The starting design is a nanobody (VHH) modelled against the copper chaperone PCu(A)C from Alphaproteobacteria. All structures and binding outcomes here come from computation, not measurement. Residues are numbered sequentially along each chain, not by an antibody scheme.

Target: MMRWMMTLLAGLLTAVAADAHEAAGQHGGRTTDVGAYHVELVAKGETVDLFVTNAKQEPVSAGGFKGAAILVLGGKATRIPLAPAEGNRLSGTAPMALGERPKGAVQLTGPDGATANGKLH

Starting binder: QWQLVESGGGLVQAGGSLRLSCTASGFTSGILLRGWYRQTAGNEREWVAFIFTGGLTLYADSVKGRFTISRDNAKNTVYLQMNSLKPEDTAVYYCATLGNGADGMTSWGQGTPVTVSS

The predicted pose of the binder on its target:
Amino acid sequence: MMRWMMTLLAGLLTAVAADAHEAAGQHGGRTTDVGAYHVELVAKGETVDLFVTNAKQEPVSAGGFKGAAILVLGGKATRIPLAPAEGNRLSGTAPMALGERPKGAVQLTGPDGATANGKLH
Amino acid sequence: QWQLVESGGGLVQAGGSLRLSCTASGFTSGILLRGWYRQTAGNEREWVAFIFTGGLTLYADSVKGRFTISRDNAKNTVYLQMNSLKPEDTAVYYCATLGNGADGMTSWGQGTPVTVSS
């Protein structure tokens, strides 16, 4: 009766629960560290979202933040401003759909005015 | 308004090294990043590397591990150290800047030619 070895299941081929927390962003995006924050950039068509969590991966309210995505699009540096939206999300609009994971960085300014950058992988 | 002057281009054998410099003059406040592009005849300019004012660097895949972008803020100068050069790196190299709040690159240098012989 393998059913309980249920804990078992955790170890099977499901990539281990721990890896699920670290390998994939919670919204299917690209993750990086920006100063004291953990962020995830998600593009859906022309909409660019940035989700902010603390070092323990707990959501942080986006209020008081300012952000930008700086992406290489068509060989050009393109700055996409990201403004606070609901919850831990900052949002902005790209001039084109972001289908190819362009190289770039995220800039984040916290409520205390401190600004940091993180490389998108 | 600032002006960009590139230098350091020349002729070099494959496997060799060159160091390009880009010096900005005039008011330089408001620059988000500086970078290098390169262009061969009949083609569009190709991105090579960026350095942000805060020091973060980005590289095109074709040069990563061989090229290093760096800066000397006291001299308002950005460098491109090019190692392990290949004939495919032959191009005119341009320095460029992106200003804060700008949608795209706002200033370009006149270019410095680099030739890599096989």

The binder lies across the target's strands. Its L32, F50, F52 and L98 cover a hydrophobic patch formed by target I70, V72, A77 and A105. Framework Y37 and W47 meet the target loop at G75, and binder D61 forms a salt bridge with target K103. In CDR2, L56, T57 and L58 gather around target K119. This design is the first reference, and edits carry forward only when a step produces a new one.

## Step 1: L32 and L56

What happens when the binder takes L32->Y and L56->Q?

Result: The pair is expected to reduce affinity. The leucines rest against target I70 and K119, respectively. Larger or more polar replacements may fit poorly, but the variant cannot be placed reliably.

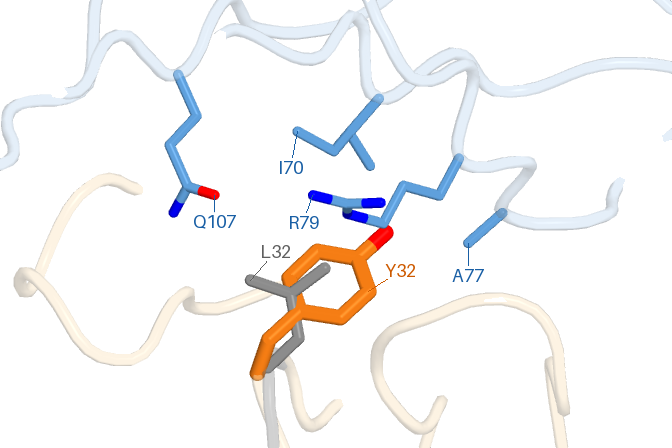
L32->Y overlaid on the earlier pose near target I70, A77, R79 and Q107, with the old side chain gray, the new orange and target residues blue. In every panel, a dashed line is a polar contact in that particular model; a bond that most other predictions lack is treated as absent in the text.

## Step 2: F50 and G101

How does the binder fare with F50->R and G101->D?

Result: It is predicted to bind far more weakly. Framework F50 covers target V72 and A77, while G101 in CDR3 only grazes target R79. No dependable pose emerges, though burying arginine's charge on a nonpolar patch is a plausible cost.

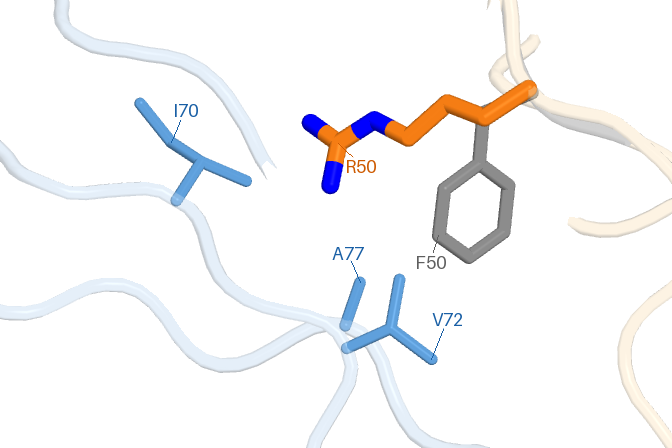
F50->R overlaid on the earlier pose, beside target I70, V72 and A77.

## Step 3: F52 and D103

What do F52->L in CDR2 and D103->T in CDR3 do?

Result: They are expected to enhance affinity, and both enter the reference. L52 keeps target I70 and trades A105 for N117. T103 gains a backbone-to-backbone hydrogen bond with target R79, and binder Y37 shifts its hydrogen bond from the backbone of target G75 to that of A77. The smaller leucine may let the binder settle along the strand, though neither edit is tested alone.

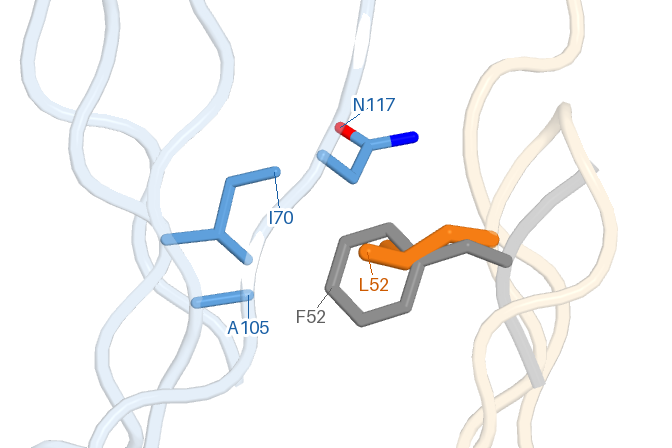
F52->L with target I70, A105 and N117.

## Step 4: L32 and L52

What follows from L32->N and L52->Y?

Result: The pair is predicted to be strongly deleterious. In the reference, L32 only brushes target R79, while L52 sits against target I70 and N117. Tyrosine may crowd that site, but the variant's placement is uncertain.

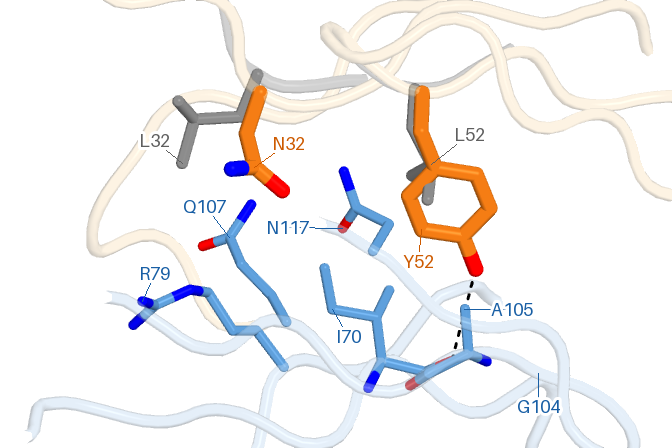
L52->Y and L32->N near target I70, R79, A105 and N117.

## Step 5: L33 and L52

How do L33->I and L52->H compare with the reference?

Result: Much weaker binding is predicted, with no trustworthy pose. L33 in CDR1 hardly reaches target I70 and A77. Polar histidine may suit I70 less well than L52 does, although isoleucine could also disturb CDR1.

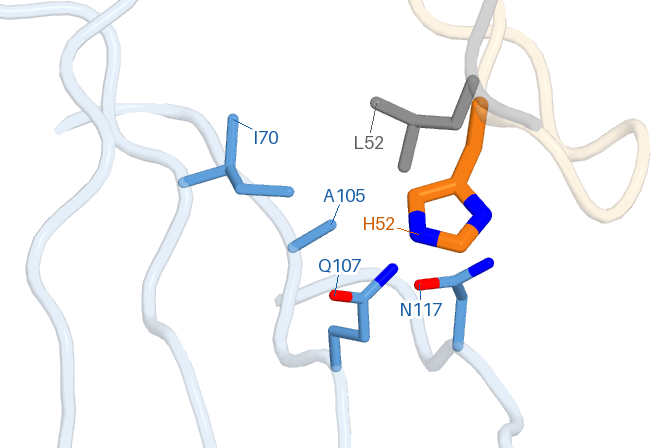
L52->H overlaid on the earlier pose, with target I70, A105, Q107 and N117.

## Step 6: L32, L98 and A102

What comes of combining L32->V, L98->M and A102->S?

Result: The variant is predicted to bind more tightly and becomes the reference. Where L98 in CDR3 only skims target R79, M98 lies against both A77 and R79. Binder V32 makes no lasting contact, and S102 stays peripheral. Methionine's flexible reach may explain the gain, but the edits are not separated.

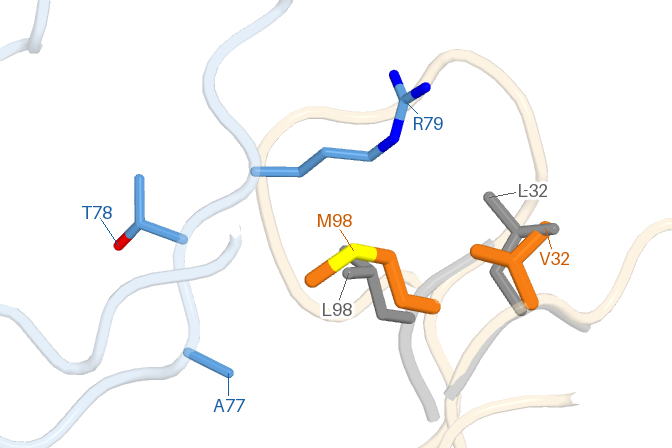
L98->M and L32->V with target A77, T78 and R79.

## Step 7: F50 and M98

What is the effect of F50->S with M98->E?

Result: The edits are expected to reduce affinity sharply. F50's packing against target I70 and A77 dwindles to a slight touch on A77, and E98 scarcely meets target R79 despite its opposite charge. Binder T103 also loses its backbone bond. Lost nonpolar coverage is a likely cause.

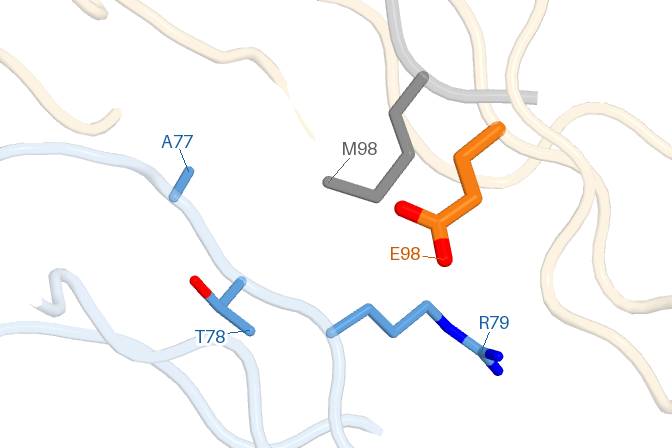
M98->E beside target A77, T78 and R79.

## Step 8: G54 and S102

Do G54->M and S102->G change the prediction?

Result: They are predicted to be about neutral, so the reference stays. M54 adds packing against target N117, and binder N100 gains a backbone hydrogen bond to target R79, but binder L52 leaves target I70. Gains and losses may cancel.

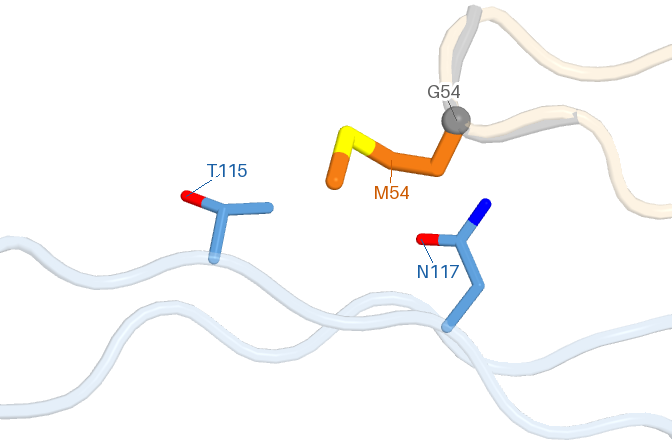
G54->M near target T115 and N117.

## Step 9: L33 and S102

Where do L33->S and S102->D lead?

Result: The design is predicted to bind much more weakly. S33 loses leucine's faint contact with target I70 and A77, while D102, like serine, only grazes target R79. These small changes do not explain the drop.

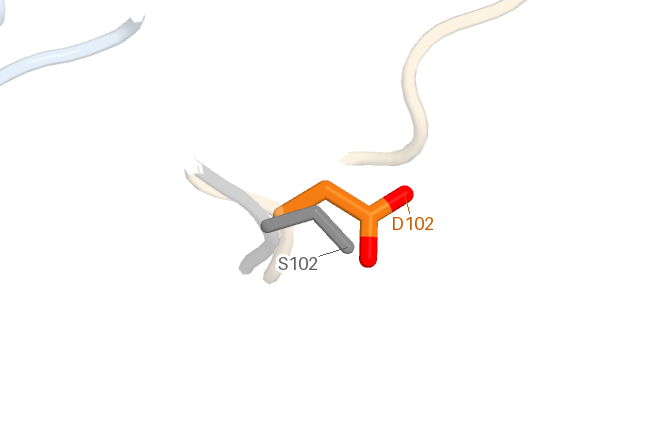
S102->D, with no target residue close enough to draw.

## Step 10: V32 and R34

What if CDR1 takes V32->L and R34->E?

Result: Predicted affinity is essentially unchanged, and neither edit is kept. L32 reaches target R79, which valine does not, and binder T53 gains a backbone hydrogen bond to target N117. Position 34 has no stable target contact either way. Extra contacts need not improve a design.

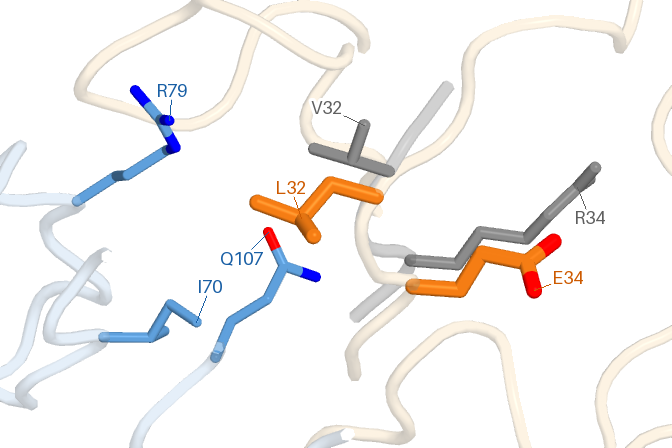
V32->L and R34->E with target I70, R79 and Q107.

## Step 11: L52 and M98

How does the design respond to L52->N and M98->Y?

Result: A large loss of affinity is expected. L52 contacts target I70 and N117, and M98 contacts target A77 and R79. Asparagine may be too polar and tyrosine too bulky, though there is no reliable pose to check.

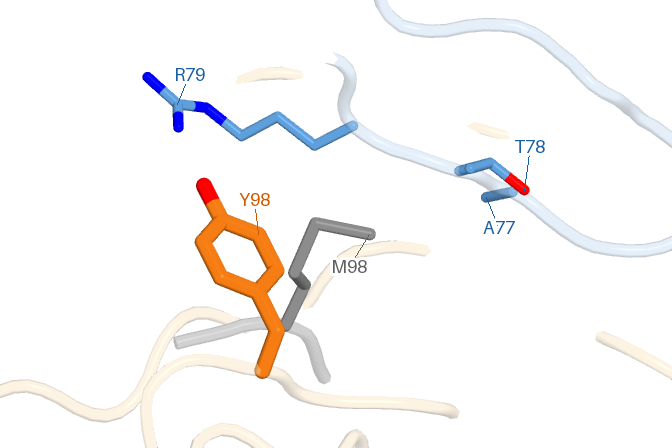
M98->Y overlaid on the earlier pose, near target A77, T78 and R79.

## Step 12: F50, L56 and T57

What do F50->Q, L56->F and T57->I do together?

Result: They are predicted to be highly deleterious, and the pose is unresolved. Glutamine may cover target I70 and A77 poorly, and a rigid ring may not fit where L56 lies along target N117, G118 and K119. T57 bonds to K119 through its backbone, which isoleucine could in principle also do.

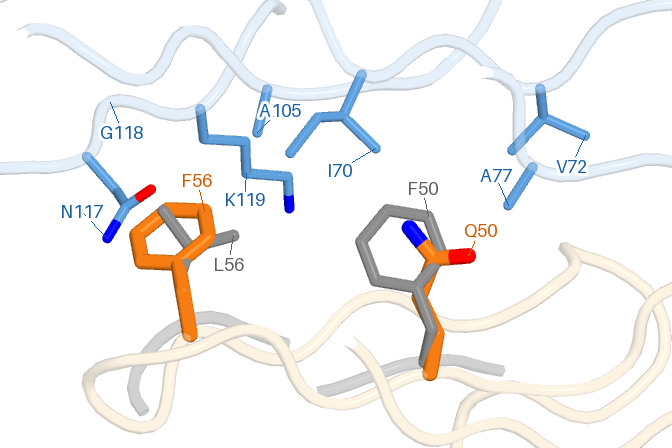
L56->F and F50->Q near target I70, A77, N117 and K119.

## Step 13: F50 and S102

What happens with F50->Y and S102->R?

Result: The variant is predicted to bind far more weakly. Y50 trades target I70 for V72 and hydrogen-bonds to the backbone of A77, while binder Y37 and W47 lose their bonds to target A77 and G75. R102 remains marginal. The added hydroxyl may displace Y37 from its partner.

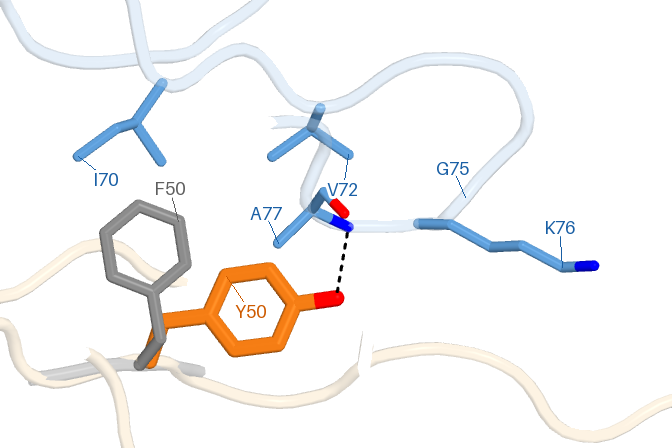
F50->Y among target I70, V72, G75, K76 and A77.

## Step 14: T57 and T103

How do T57->W and T103->D fare?

Result: They are expected to reduce affinity. Both positions keep their backbone hydrogen bonds, to target K119 and R79 respectively, so the contacts leave the decline unexplained.

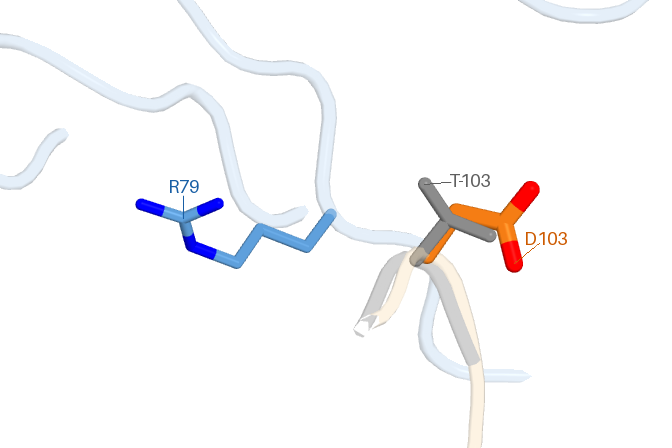
Binder T103->D beside target R79.

## Step 15: F50 and G104

What follows when the binder takes F50->W and G104->P?

Result: Much weaker binding is predicted. W50 keeps target I70 and A77 and adds V72, and P104 rests on target R79. However, binder T103 loses its backbone bond to R79, and binder L58 leaves target K103. The larger ring or rigid proline may distort the fit.

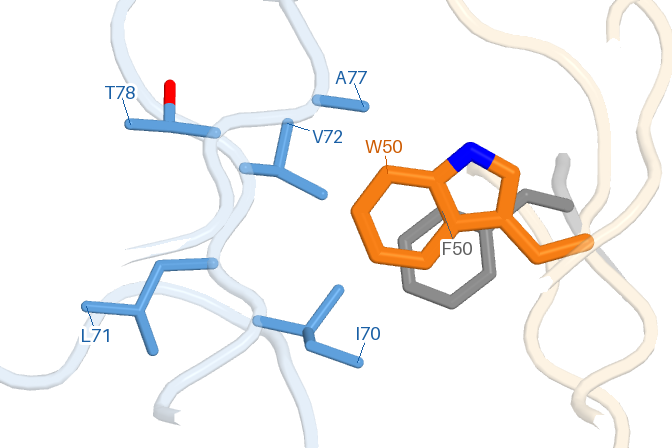
F50->W with target I70, V72 and A77.

## Step 16: V32 and G101

What does V32->L do alongside G101->R?

Result: The pair is predicted to be beneficial and joins the reference. L32 lies against target R79, which R101 only brushes. Binder N100 gains a backbone hydrogen bond to R79, Y37 meets target K76, and M98 shifts from R79 to target T78, while L52 leaves target I70. V32->L is predicted to be neutral alongside R34->E, so its partner seems to matter, perhaps through the shape of CDR3.

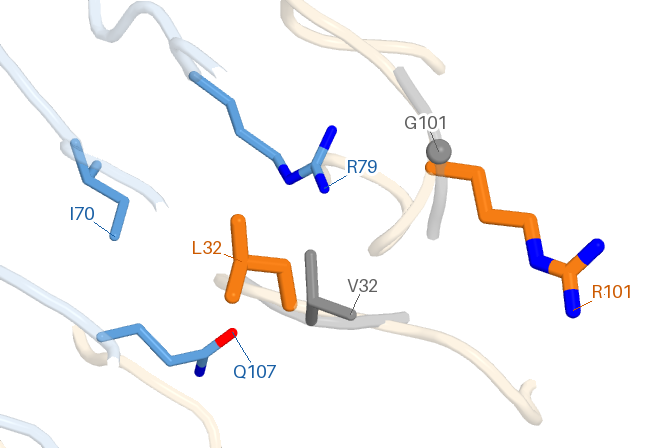
V32->L and G101->R near target I70, R79 and Q107.

## What the target favors

The best design comes from step 16 and is predicted to bind far more tightly than the start, with a confidently modelled interface. It carries F52->L, L98->M, G101->R, A102->S and D103->T, with leucine restored at position 32.

Final binder: QWQLVESGGGLVQAGGSLRLSCTASGFTSGILLRGWYRQTAGNEREWVAFILTGGLTLYADSVKGRFTISRDNAKNTVYLQMNSLKPEDTAVYYCATMGNRSTGMTSWGQGTPVTVSS

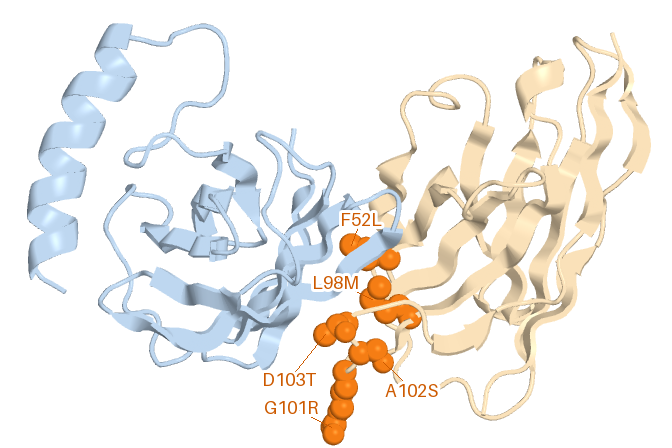
The final complex, with the target pale blue, the binder pale orange and side chains that differ from the start as orange spheres.

The predictions favor nonpolar side chains of the right size on the target's strands: phenylalanine at binder position 50 over target I70 and A77, leucine at 52 against target N117, and methionine at 98 along target A77 and T78. Around these, aromatic binder Y37 and W47 bond to the target backbone, L56 and L58 flank target K119, and acidic D61 pairs with target K103. The backbones of binder N100 and T103 hold target R79, and that of T57 holds K119.

The predictions disfavor variants with charged, polar or larger residues at binder position 50, polar ones at 52, or glutamate or tyrosine at 98, as well as those that lose the T103 backbone bond. Because every step combines edits, these preferences are inferences from recurring patterns.